The target is bacterial cyclic pyranopterin monophosphate synthase.

Target sequence: MVDVSAKAVTAREATARGRVVMQPETLALIVEGRVPKGDVLATARLAGIMAAKRTSDLIPLCHPLPLTGIEVTLTPSDGAVDIEATVRTTAQTGVEMEALTAVSVAALTVYDMCKAAERTMRIEAVRLVAKSGGASGDYRADE

Starting binder sequence: MTDKEARRITLLQEARSNRAKVKLLREYLGDPDVIGDPELRREVRALIEQLKEMVKRNLEEAAQ

Co-folded model of the target and the binder:
């Protein structure tokens, strides 16, 4: 665990993205609400929020952080479900891992709910796309 | 252990796990990231009911 006792407490935000690539037929089931296990997009959104709050339980060197906001969106697109998570805190360290974990678990939830229809889905492109706050400054990818 | 006894153990384990999930999801009904979002509240409630029905079915089968 990294010692952060000398760092300022600031507002911090991170945004991550990822996607679940799938056949058009599987995407249609999601969009039309025909997946037997339930509402894929809403369930995966909830799972991402829950995962962000439990990140330090999963990633051994991550410090528990008091999260002040979590937003997870899932958007059907051409051949995929695109996922974005934005996480906020006021703390001495950033929330990059919480955003990445939220995206990852939301993606796994999409996979799990749809796997009876398609075993060949791929979770791709999980990455940090923006962060703000902290001593190292802001970061933003163009994606 | 007989097949019937093994099946009953599995059903009871599934019911216990799903009851724990119901308890967790009820806490999320009061969560700041859920409480102000009607869509998430509706989904949390729907998942609770789905899990409760699964528990009921498992316990009924285990009692046979």

All structures here are computed, and each outcome reflects a prediction about the interface rather than a measured affinity.

The first variant combines L24->V and D37->R, and it underperforms the starting design in silico by a wide margin. In the starting binder, L24 on helix 1 rests against target M50, and loop residue D37 forms a salt bridge with target R45. The variant cannot be placed reliably on the target. Valine has less reach than leucine, and arginine would face another positive charge, so either change could be responsible.

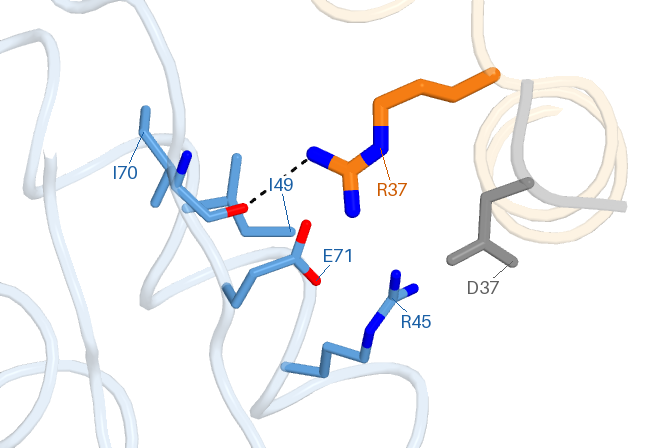
D37->R near target R45, I49, I70 and E71, with the old side chain in gray, the new one in orange and target residues in blue. Dashes in these pictures mark polar contacts in a single prediction; only those that persist from model to model count as bonds in the text.

With E39->V and L40->M, both on helix 3, predicted binding is reduced. Binder E39 pairs with target R45, despite lying near the like charge of target D39, and binder L40 lies against target R45 and L46. The variant's binding mode is uncertain. Losing the salt bridge is a plausible cost, but it cannot be separated from the effect of the more flexible methionine.

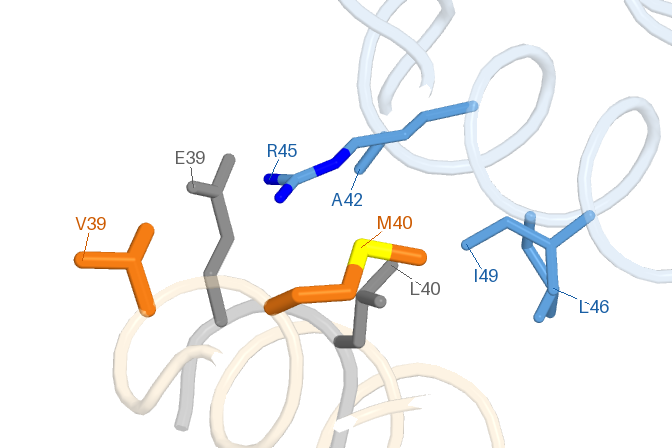
E39->V and L40->M beside target A42, R45, L46 and I49.

D37->Y on its own is expected to hurt. Tyrosine is bulky and neutral, so it cannot replace the salt bridge from binder D37 to target R45. No dependable model of this complex emerges, but the result suggests that the acid in this loop matters.

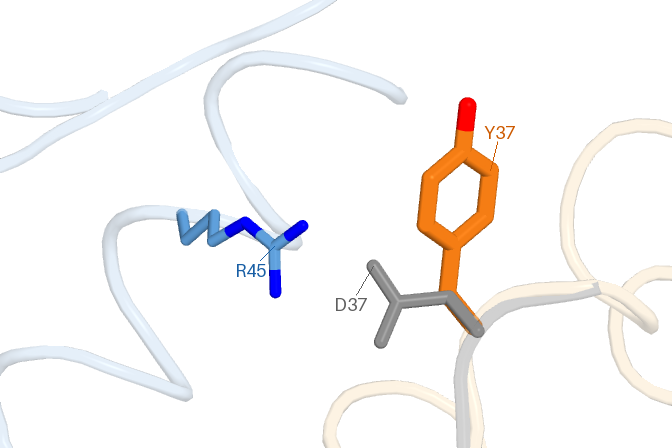
D37->Y and target R45, with the variant overlaid on the earlier design's pose.

The variant carrying E43->D underperforms in silico. Binder E43, on helix 3, lies over target A42 and T43 and hydrogen bonds to the latter, with its charge close to target D39. Aspartate keeps that charge on a shorter side chain. It may therefore give up packing without relieving the repulsion, although the variant's placement is too uncertain to confirm this.

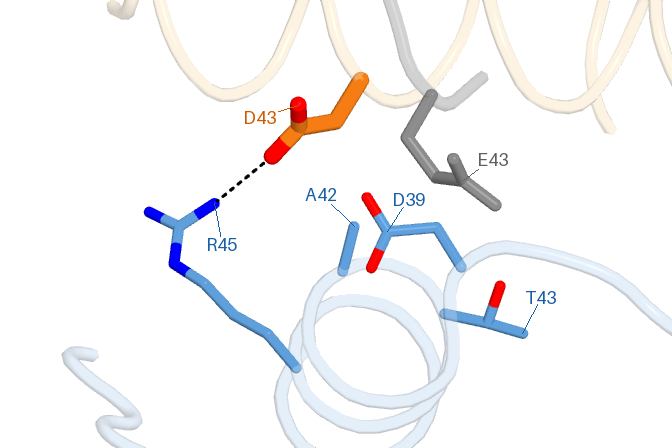
E43->D among target D39, A42, T43 and R45.

Q50->Y improves predicted binding. Binder Q50, on helix 3, hydrogen bonds to the backbone of K37 in a target loop, whereas the tyrosine has no consistent partner in this model. The contacts do not explain the gain. The change is carried forward, and this variant becomes the running best.

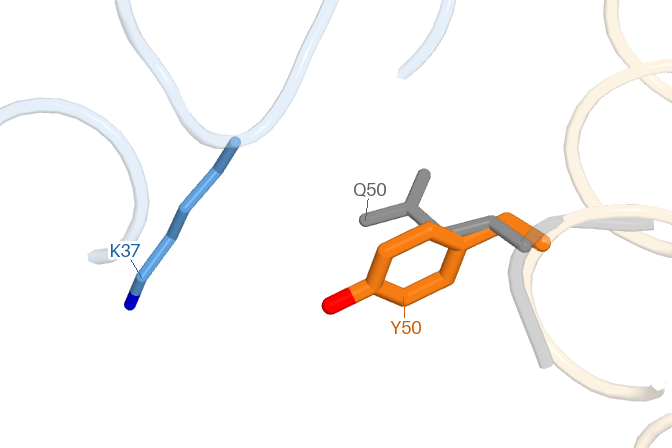
Q50->Y shown with target K37.

Made on that background, L24->W is expected to hurt badly. The leucine's contact with target M50 gives way to a complex with no well-defined arrangement. One possibility is that the large indole ring does not fit at this point on helix 1.

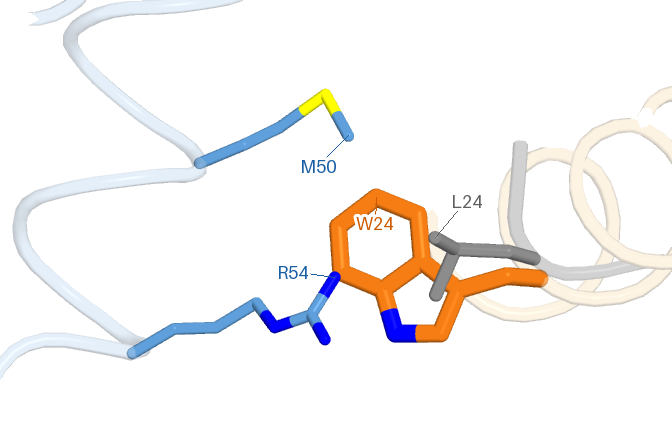
L24->W next to target M50 and R54.

When D37->M and E39->V are made together, predicted binding is sharply reduced. Both binder acids form salt bridges with target R45 in the running best, and neither nonpolar replacement can do so. The variant has no trustworthy docked position. Leaving the arginine without either partner is a likely cause, though the share of each change is unknown.

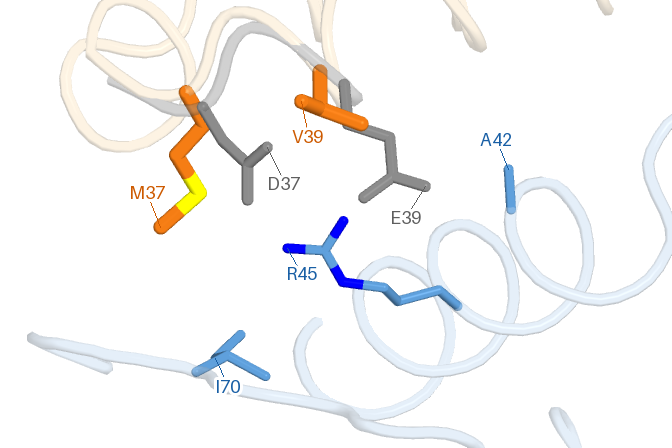
D37->M and E39->V with target A42, R45 and I70, the variant superimposed on the earlier design's pose.

The E43->T variant far outperforms the running best in silico. Binder T43 keeps the contacts with target A42 and T43, adds one with target L46, and no longer holds a negative charge near target D39. Elsewhere, binder D33 loses its packing and backbone hydrogen bond with target I70. Given the poor result with aspartate, the likely lesson is that this patch suits a neutral side chain that can still pack. The change joins Y50 in the running best.

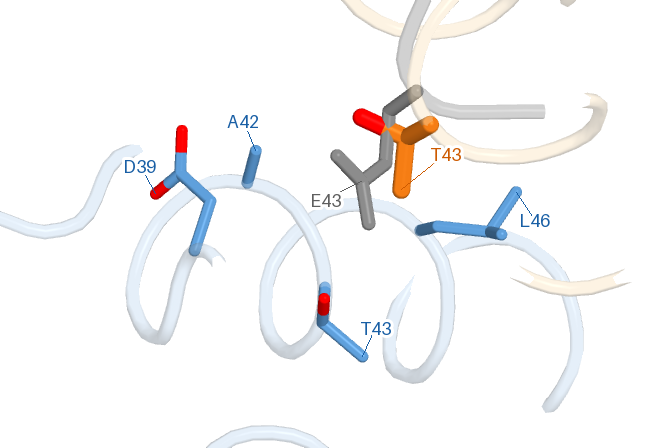
E43->T facing target D39, A42, T43 and L46.

L25->R with Y28->T leaves predicted binding essentially unchanged. Both helix 1 residues touch target M50 beforehand. Afterwards, R25 has no persistent contact and T28 only grazes target L46. Binder L24 also leaves target M50, binder T43 leaves target L46, and binder D33 shifts its packing from target K53 to I49. It is unclear from the contacts why so much lost packing is tolerated. Neither change is kept.

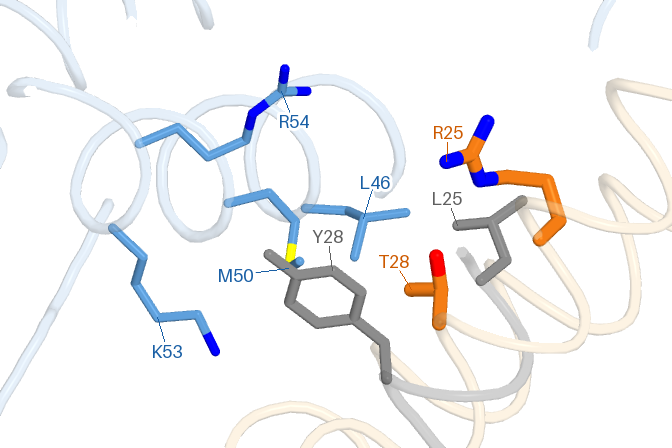
L25->R and Y28->T near target L46, M50, K53 and R54.

K21->Q is expected neither to help nor to hurt, and it is not carried forward. Neither side chain at this helix 1 position engages the target consistently, which fits the outcome. Other contacts shuffle: binder Y28 gains target L46 and binder D31 gains target M50, while binder L24 and D33 stop packing against target M50 and K53, respectively.

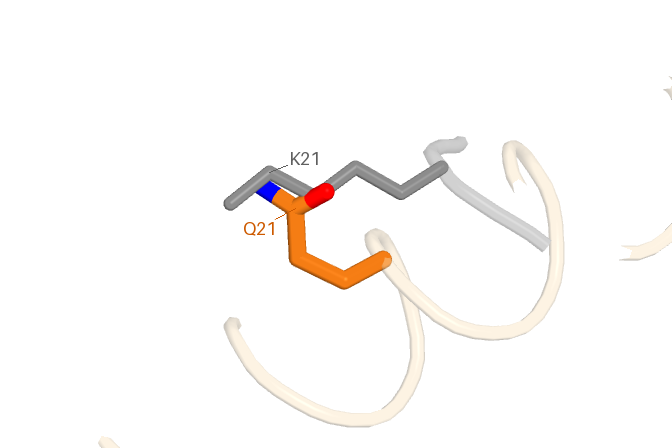
K21->Q, with no target residue near enough to draw.

The pair R57->K and A63->S performs about as well as the running best in silico. Both positions lie toward the end of helix 3 and make no lasting contact with the target before or after, so these mild substitutions probably have little to disturb. Binder L24 again slips off target M50 without evident cost. The running best stays as it is.

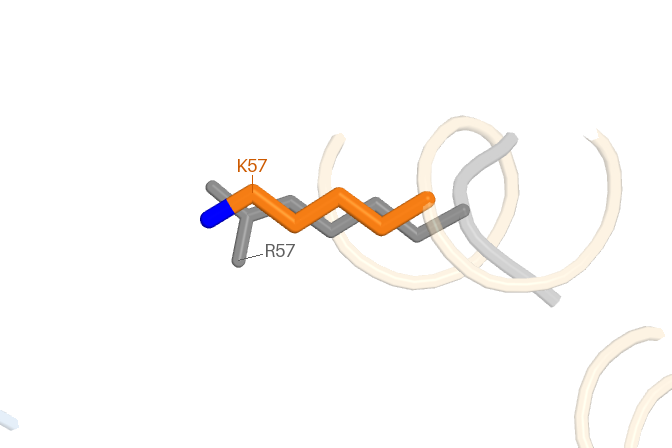
R57->K, with no target residue within drawing range.

Predicted binding is reduced by T43->G. The binder's threonine covers target A42, T43 and L46, while glycine only brushes A42. Binder E39 also loses its contact with target A42, and binder L24 and D33 lose packing against target M50 and K53. New contacts from binder Y28 to target L46, and from binder D33 to target I49 and I70, apparently do not compensate. Being uncharged thus seems to be only part of threonine's value: its packing probably counts too, and glycine may also loosen the helix.

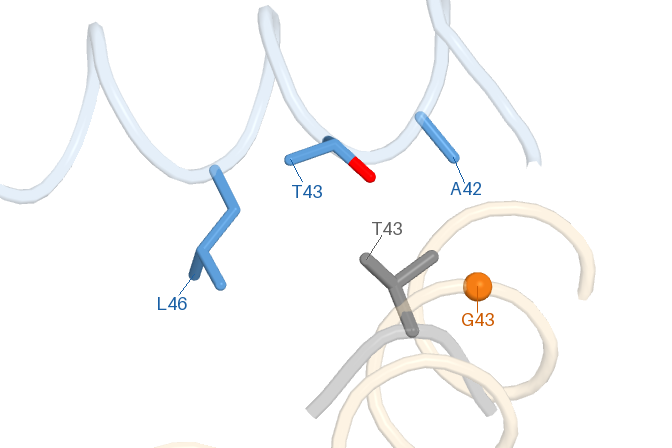
T43->G opposite target A42, T43 and L46.

After D33->T, on helix 2, predicted binding is about the same. The aspartate lies against target K53 and forms a salt bridge with it, whereas threonine leans on target I49. The nonpolar contact may offset the lost ion pair, and target K53 still has binder D31 as an acidic partner. The running best retains D33.

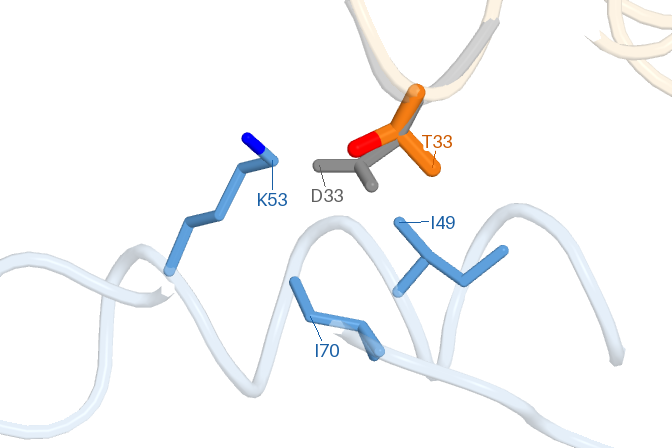
D33->T with target I49, K53 and I70.

Together, Y28->W and L29->R are expected to help. On helix 1, binder Y28 touches only target M50, while W28 spans both L46 and M50. Position 29 has no regular target contact as either leucine or arginine. Binder D31 also gains target M50, while binder L24 loses it and binder L40 loses target I49. The broader ring covering a hydrophobic patch is a plausible explanation, but neither change is tested alone, so the credit belongs to the pair. Both enter the running best.

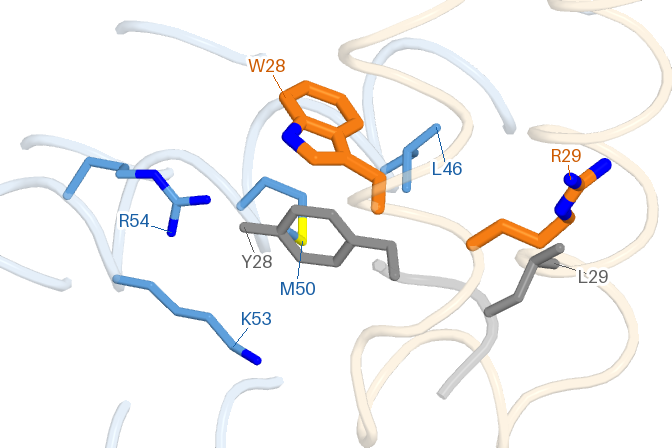
Y28->W and L29->R alongside target L46, M50, K53 and R54.

A variant with V44->T and L47->F underperforms heavily in silico. In the running best, these helix 3 residues sit against target L46 and T43, respectively. Binder T44 makes only glancing contact with target L46, and F47 finds no stable partner. Binder Y50, which rests against target K37 in the running best, loses that contact as well. A hydroxyl may be unwelcome beside the target's leucine, and the phenyl ring may fit poorly, but the two effects cannot be told apart.

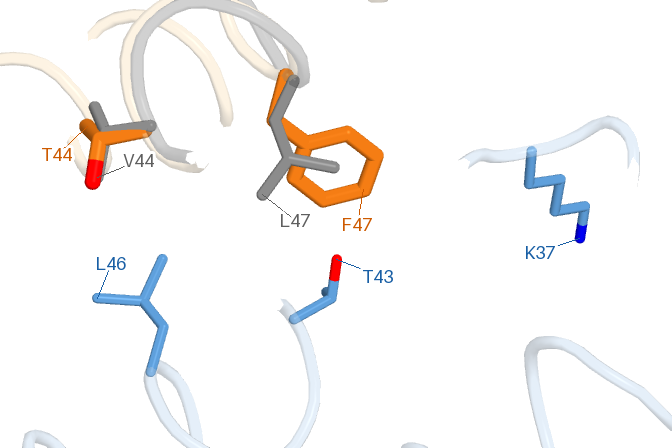
V44->T and L47->F near target K37, T43 and L46.

E39->W greatly reduces predicted binding. Binder E39 contacts target A42 and forms a salt bridge with target R45, whereas tryptophan merely skims that arginine. Binder T43 also loses its contact with target T43, although binder L40 regains target I49. As in both variants containing valine at binder position 39, the loss is consistent with target R45 favoring an acid here.

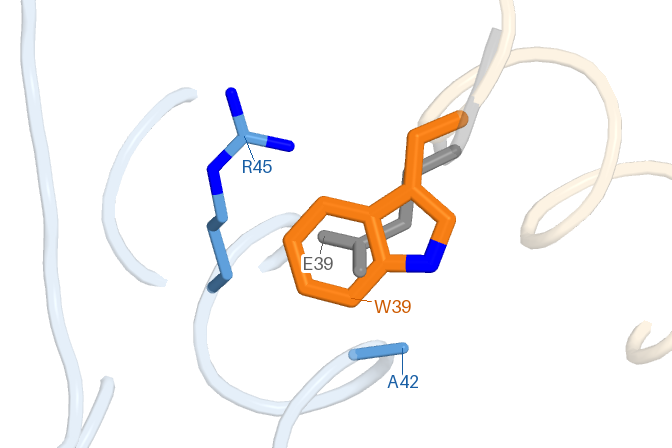
E39->W beside target A42 and R45.

The best design overall carries Y28->W, L29->R, E43->T and Q50->Y. It far outperforms the starting design in silico, and its interface is predicted with confidence.

Final binder sequence: MTDKEARRITLLQEARSNRAKVKLLREWRGDPDVIGDPELRRTVRALIEYLKEMVKRNLEEAAQ

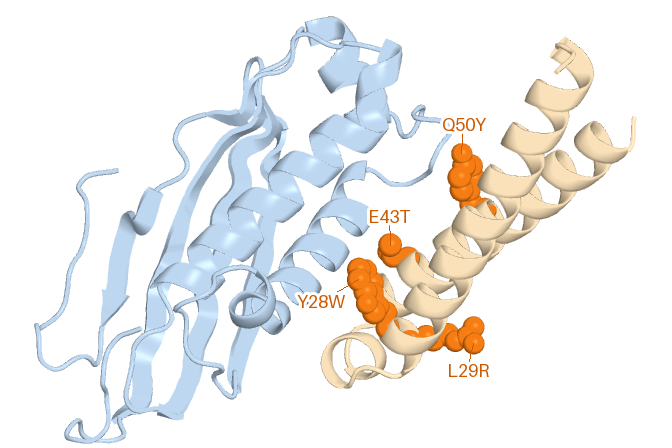
The whole final complex, with the target in pale blue, the binder in pale orange and the side chains that differ from the start as orange spheres.

Against this target, the predictions favor a binder that covers the helical surface formed by target A42, T43, L46 and M50 with mostly nonpolar side chains and offers acids to the neighboring basic residues. On binder helix 3, that means aliphatic side chains at L40, V44 and L47, and a small, neutral residue that still packs, such as threonine, at position 43. Tyrosine is preferred to glutamine at binder position 50, next to target K37. On helix 1, tryptophan at position 28 covers target L46 and M50 and is favored in combination with binder R29.

Among the charged contacts, the predictions most clearly favor keeping binder D37 and E39 opposite target R45, since every variant that replaces either one underperforms in silico. Binder D31 and D33 pair with target K53, though D33 can give way to threonine with little effect. The substitutions tried at binder positions 21, 57 and 63 make little difference. The predictions argue against an acid or glycine at binder position 43, tryptophan at position 24, and the combination of threonine at 44 with phenylalanine at 47.